# Reading the interface of a minibinder and an SGNH esterase

The target is an SGNH hydrolase-type esterase domain-containing protein from Lactobacillus porci, or possibly one domain of it. The site is a largely hydrophobic beta strand, together with the helices and loops around it.

Target sequence: MAAGLPASKKLVLIGLGTNGYLEKSTITQTVKELKGREIYWINNNVDRDWEESNNELIAEAAKKYKNVHMIDWKNASMDHDEWFADGIHPTEDGIKAMTTLVARTILVDEGLKKF

The 91-residue starting minibinder: MSEEEEDELIKAFSEIFGKPILISYSKVNSARELYEALSSAFSEASKRSRENGGDINDALEIELLEKEDEEDDDDDEIELYVKIGIYRRNQ

Folding the sequences together gives this model.
Amino acid sequence: MAAGLPASKKLVLIGLGTNGYLEKSTITQTVKELKGREIYWINNNVDRDWEESNNELIAEAAKKYKNVHMIDWKNASMDHDEWFADGIHPTEDGIKAMTTLVARTILVDEGLKKF
Amino acid sequence: MSEEEEDELIKAFSEIFGKPILISYSKVNSARELYEALSSAFSEASKRSRENGGDINDALEIELLEKEDEEDDDDDEIELYVKIGIYRRNQ
Repeated sequence: MAAGLPASKKLVLIGLGTNGYLEKSTITQTVKELKGREIYWINNNVDRDWEESNNELIAEAAKKYKNVHMIDWKNASMDHDEWFADGIHPTEDGIKAMTTLVARTILVDEGLKKF
Repeated sequence: MSEEEEDELIKAFSEIFGKPILISYSKVNSARELYEALSSAFSEASKRSRENGGDINDALEIELLEKEDEEDDDDDEIELYVKIGIYRRNQ
């Protein structure tokens, strides 16, 4: 594997958008305040009016900002009703699935696949 | 990890997401331990959201501090520090 790995690497994992509408200004400020970090933003699978708008904003940010990466929880979970207790909060199986998706994404994207 | 970098990150999160309600910091030596740390954080965030009617931000801060002397050690002995913060959305 790679030699001379960085001494430290800062990542931020964000799972916002479950409890209300995201604003584009919130995303812009987040990217500004976390400049120099890799940002992994988990999109949403929630039975709420704001889901589509929030996921569009997250996808747009990942396309616009090179340090923003979307973790597509919606696509991974859309066919798994058993992962959700009330259309919002995950069951124990849902947490396992989300954790697996996030952990694997971080390990692969950061070059830690042997981890 | 630099104290200046840690303070700056916490400050940025606090300005955007509100005050931290849980901060944990653990050394992770394997993919299994990373999984366990993340699973615990997601479980705690879900629990707080259920108890408070969904007022908890689902913001998790993760900092990876990779092992500096990883030359020919290609087993699962990667040492990482994982900082996990759960933040309450601004009131």

The binder meets this site mainly through two helices and its second strand. All structures and binding effects here are computed predictions, and none is a laboratory measurement. Each step makes one or two swaps in the working design, meaning the best binder so far.

## The loops and strand 2

Step 1 is E70->D, at a binder loop position with no lasting hold on the target. The takeaway is that predicted binding holds steady. Aspartate finds no partner either, so shortening this acidic side chain probably changes little.

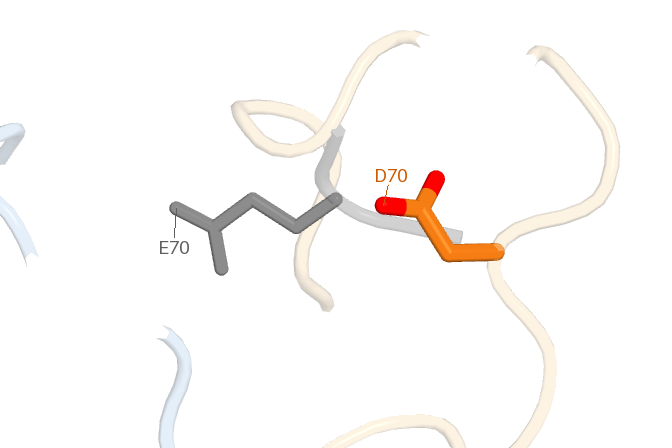
E70->D, with the old binder overlaid on the new pose, the old side chain gray and the new one orange; target residues are blue in close-ups, but none is near enough here. The close-ups each come from a single predicted structure, whose polar contacts are dashed; the text goes by what most predictions agree on, which may be fewer bonds.

Step 2, S30->F, replaces a loop serine that grazes target F115. The prediction places it below the working design. Phenylalanine rests against target L107, but the binder shifts, and its F13 loses target V12 and L34. The new contact may come at the expense of helix 1's fit.

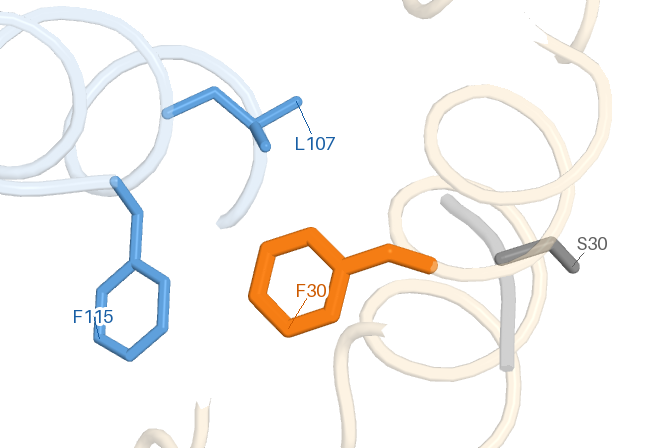
S30->F, with target L107 and F115.

Step 3 is D55->W + L64->I. The loop aspartate brushes target N19, while the strand 2 leucine lies against target L11. If the binder takes on both, its engagement will likely be enhanced, and the pair is carried forward. W55 still only brushes target N19. In a shifted pose, I64 makes a backbone hydrogen bond to target K9 and nestles among target L11, E110 and L112. Better strand pairing is a plausible cause, but neither swap is tested alone.

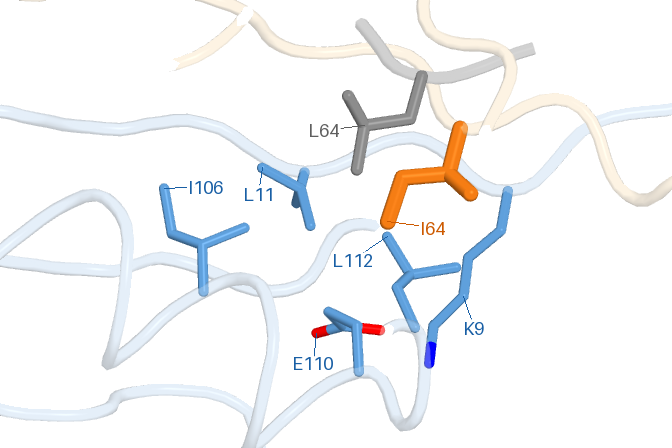
L64->I, with target K9, L11, I106, E110 and L112.

## The two helices

Step 4, L38->I, alters a helix 2 leucine resting on target A103. Here's the takeaway: modelled binding stays about the same, so leucine remains. Isoleucine also reaches target T99 and V102, while some packing elsewhere is lost. Either hydrophobic shape seems to fit.

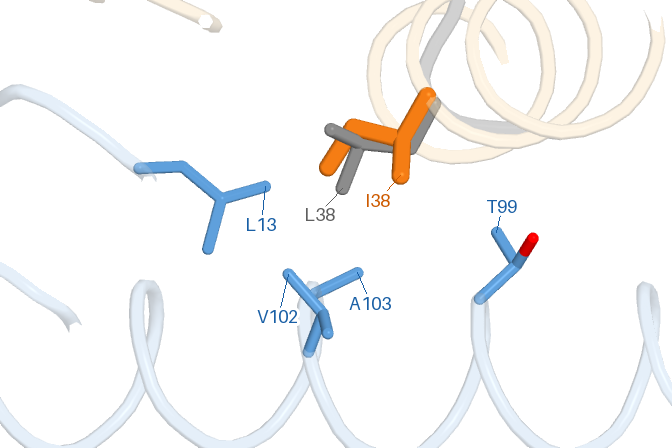
L38->I, with target L13, T99, V102 and A103.

Step 5 is I16->N in helix 1, where isoleucine lies across target Q29, T30 and E33. The prediction puts it far below the working design. Asparagine hardly reaches those residues, and the pose moves. Polar target residues also have carbon-rich surfaces, which a hydrophobic side chain probably covers better than a small amide does.

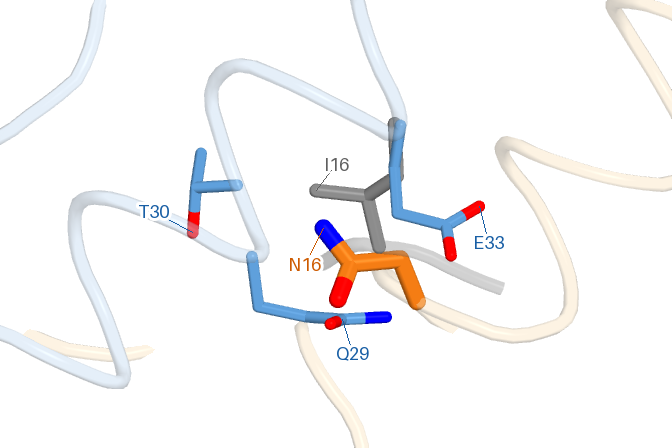
I16->N, with the old binder overlaid on the new pose, beside target Q29, T30 and E33.

Step 6 is Y35->F + E61->A. The helix 2 tyrosine touches target T99, and the strand 2 glutamate forms a salt bridge with target R37. With both swaps, engagement will likely be preserved, and neither is kept. F35 covers target T99 and T100, A61 loses the bridge, and the strand's backbone bonds change partners. The hydroxyl and the bridge look dispensable, though opposing effects could cancel.

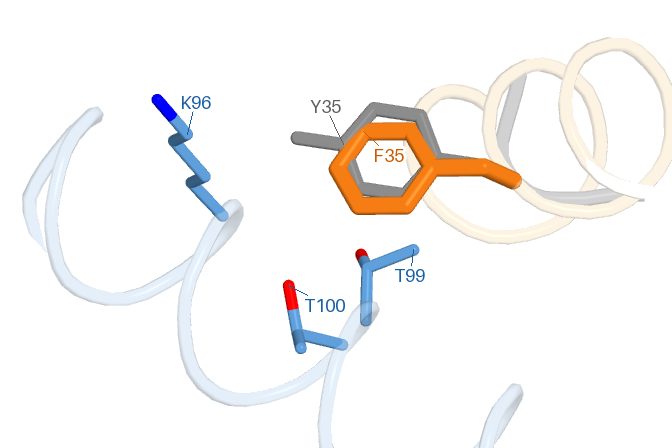
Y35->F, with target K96, T99 and T100.

Step 7, A12->V, enlarges a helix 1 alanine that meets target E33. The upshot is little change in predicted binding, so alanine stays. Valine meets the same glutamate in a shifted pose, apparently gaining nothing from its extra bulk.

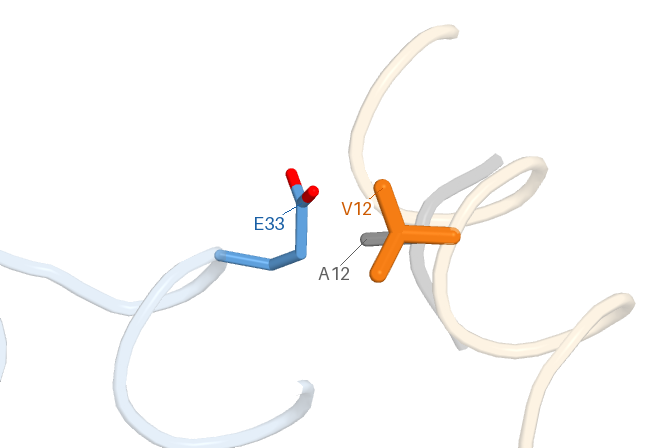
A12->V, with target E33.

## Strand 2 and its surroundings

Step 8 is I78->F, where a loop isoleucine skims target L107 and L112. The calculation places it level with the working design, which is retained. The ring sits more fully against both leucines, but that closer packing brings no evident benefit.

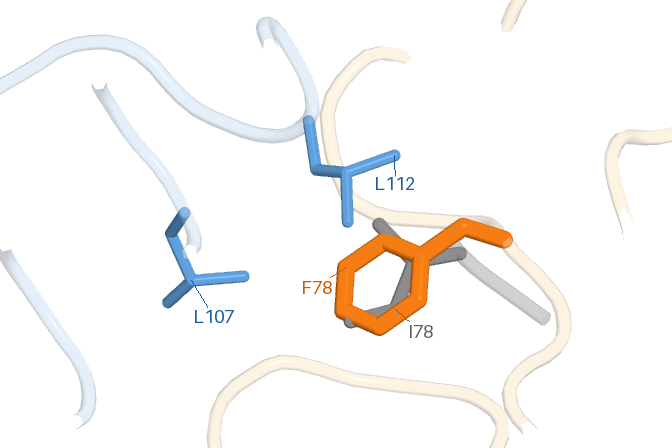
I78->F, with target L107 and L112.

Step 9, L60->P, replaces a strand 2 leucine that both touches target L13 and shares a backbone hydrogen bond with it. If the binder adopts this swap, engagement will likely be impaired. Proline only grazes target G15, and binder D58 loses its backbone bond to that glycine. Proline lacks an amide hydrogen and restricts the backbone, so it probably disrupts the strand pairing.

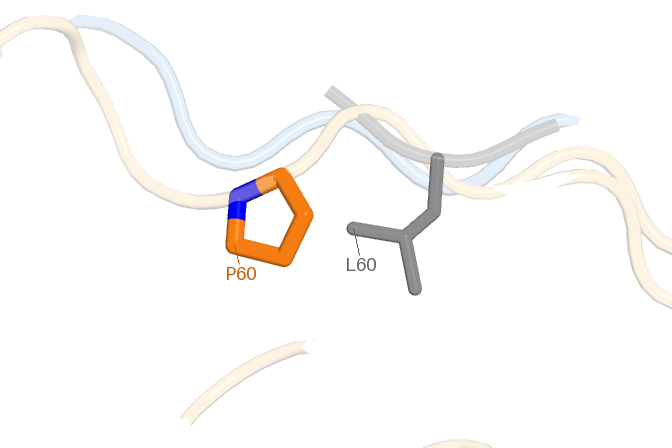
L60->P, with the old binder overlaid on the new pose and no target residue near enough to draw.

Step 10 is S46->N + R50->K in helix 2, where serine meets target P90 and arginine meets target H89. The takeaway is steady predicted binding, and the pair is set aside. N46 contacts target H89, P90 and I95 and hydrogen-bonds to the proline's backbone, while K50 stays against the histidine. The added bond may merely replace one with water.

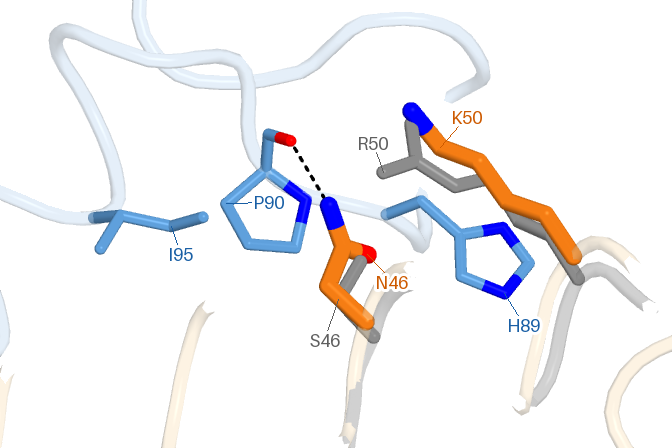
S46->N + R50->K, with target H89, P90 and I95.

Step 11, I62->L, changes a strand 2 residue whose backbone bonds to target L11. The prediction ranks it alongside the working design, so isoleucine stays. Leucine leans on target L13 as binder L60 gives up its own packing there, which looks like an even trade.

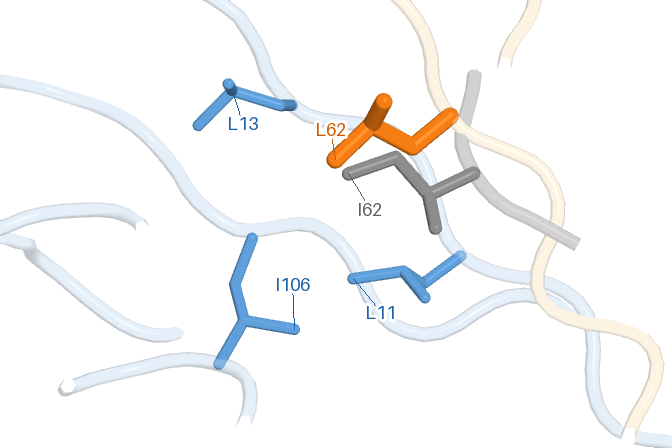
I62->L, with target L11, L13 and I106.

## The helix faces and strand 3

Step 12 is F42->K + S46->F. Binder F42 sits among target L13, I42, I95, M98, T99 and V102, while binder S46 meets target P90. With these swaps, engagement will likely be severely impaired. The pose moves, K42 retains only target T99, and F46 covers target P90, I95 and M98. Putting a charge in place of a ring in a hydrophobic pocket is the likeliest cause, though the bulk at position 46 may contribute.

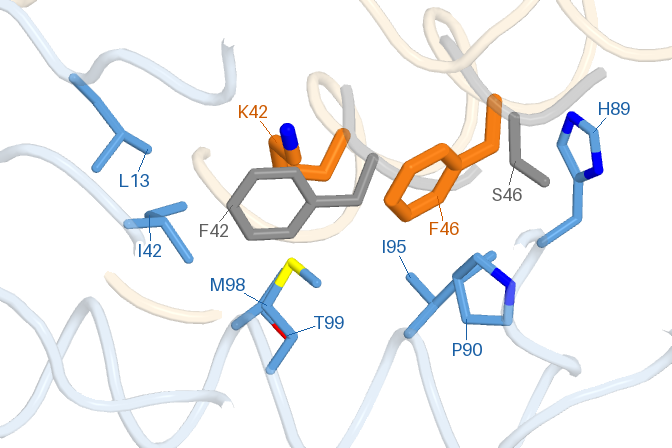
F42->K + S46->F, with target L13, I42, H89, P90, I95, M98 and T99.

Step 13, Y81->D, replaces a strand 3 tyrosine with no consistent target contact. In short, computed binding is about the same, and tyrosine stays. Aspartate also remains off the interface, which probably explains why such different chemistry is tolerated.

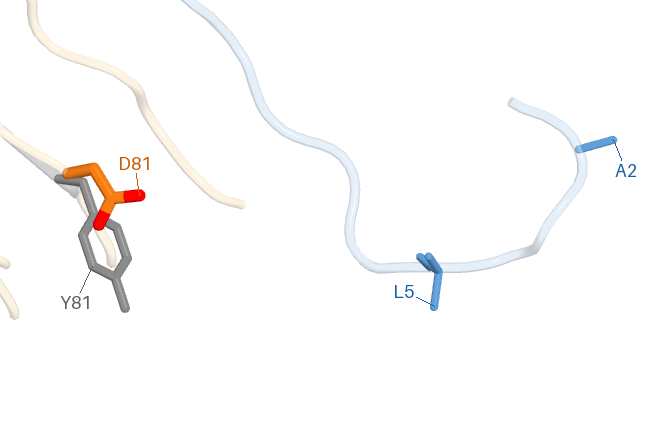
Y81->D, with target A2 and L5.

Step 14, A12->Q, returns to the alanine beside target E33. The calculation puts it level with the working design, and it is not adopted. Glutamine keeps the contact and adds a hydrogen bond to that glutamate's backbone. With alanine, valine and glutamine faring alike, the position appears permissive.

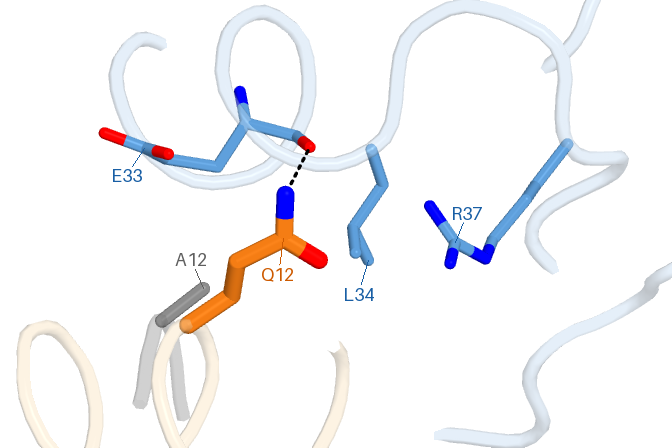
A12->Q, with target E33, L34 and R37.

## The start of strand 2

Step 15 is D58->L. The aspartate lies against target G15, and their backbones share a hydrogen bond. If the binder takes on leucine, engagement will likely be enhanced, so it joins the working design. The backbone bond survives, and binder W55 settles onto target N19. An uncharged side chain may be easier to shield from water here, though the contacts alone give no clear explanation.

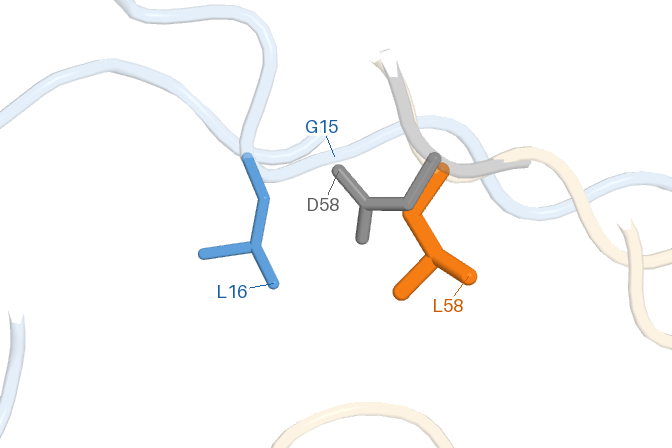
D58->L, with target G15 and L16.

Step 16, L60->V, revisits the leucine that holds target L13 through packing and a backbone bond. Here's the takeaway: predicted binding improves, and valine is carried forward. It keeps both interactions, so no new contact accounts for the gain. Beta-branched valine favors strand geometry and may steady the pairing that proline seemed to disrupt.

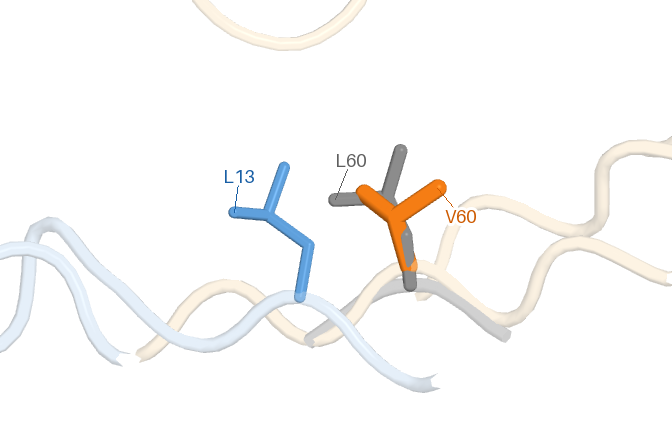
L60->V, with target L13.

## The helix ends

Step 17 is R50->K alone, at the helix 2 arginine resting on target H89. The prediction places it level with the working design, so arginine remains. Lysine makes the same contact, suggesting that either long, positive side chain serves.

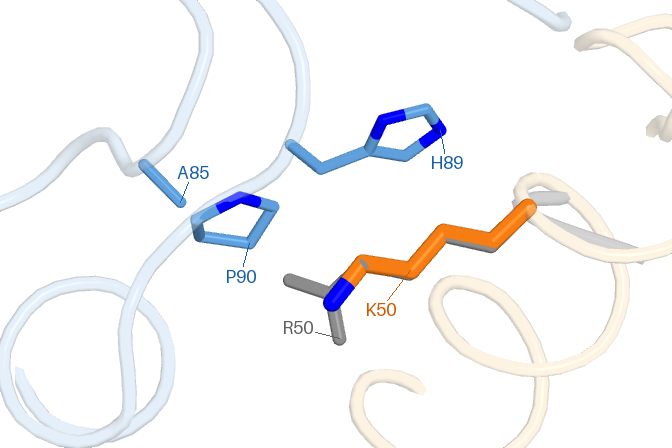
R50->K, with target A85, H89 and P90.

Step 18 is I16->L + N29->R. The isoleucine spans target Q29, T30 and E33, while the binder's loop asparagine has no regular partner. With this pair, engagement will likely be preserved, and the working design is unchanged. L16 covers the same patch, and R29 stays free. Set beside I16->N, this suggests that position 16 needs hydrophobic bulk more than one exact shape.

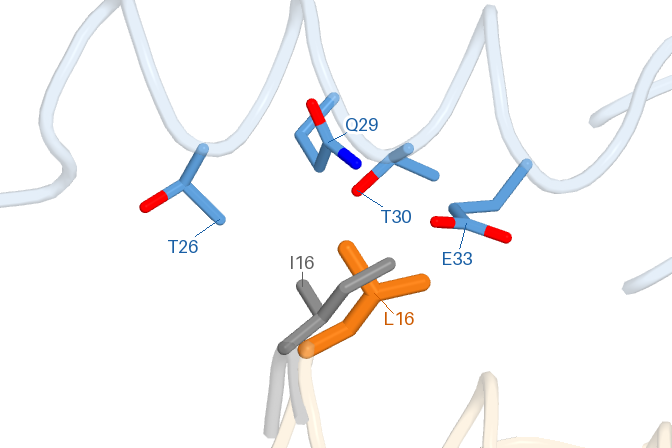
I16->L, with target T26, Q29, T30 and E33.

Step 19, S46->V, replaces a serine that now only skims target H89 and P90. The upshot is that modelled binding holds steady, and serine stays. Valine fits against both residues and target I95, but as with asparagine, extra contact here seems to add little.

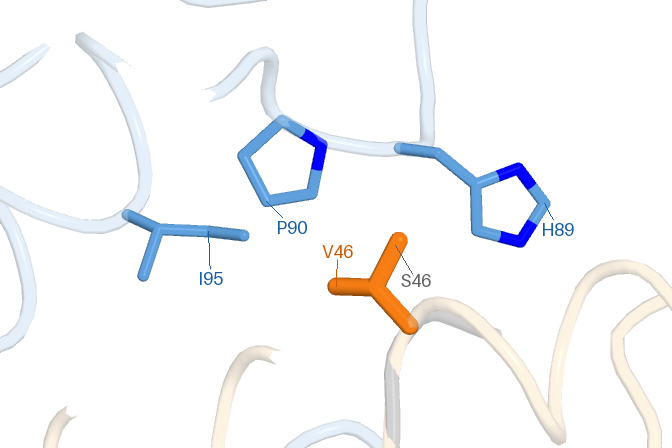
S46->V, with target H89, P90 and I95.

## The whole interface

The best design carries D55->W + D58->L + L60->V + L64->I. It is predicted to bind far better than the starting binder, with a confidently modelled interface.

Its sequence: MSEEEEDELIKAFSEIFGKPILISYSKVNSARELYEALSSAFSEASKRSRENGGWINLAVEIEILEKEDEEDDDDDEIELYVKIGIYRRNQ

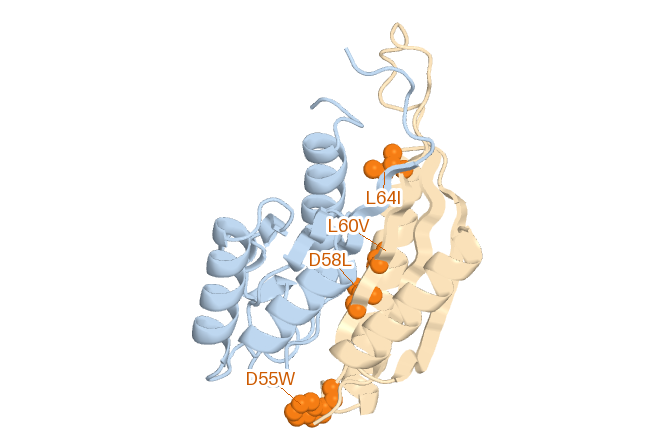
The final complex, with the target pale blue, the binder pale orange and the side chains that differ from the start as orange spheres.

The predictions favor a binder strand that pairs with the target's, with backbone bonds from binder positions 58, 60, 62 and 64 to target G15, L13, L11 and K9. Every improving step includes a swap in this strand. Hydrophobic side chains suit it: leucine at 58, valine at 60, isoleucine or leucine at 62, and isoleucine at 64, tested only together with tryptophan at 55.

On the helices, the predictions favor isoleucine or leucine at binder position 16, across target Q29, T30 and E33. They also support keeping binder F42 in the pocket lined by target L13, I42, M98 and V102. Binder positions 12, 35, 38, 46, 50 and 78 tolerate some variation, but added contacts there bring no predicted gain.

The changes they disfavor are proline at binder position 60, a small polar residue at 16, a bulky ring at 30, and a charge at 42 combined with a ring at 46.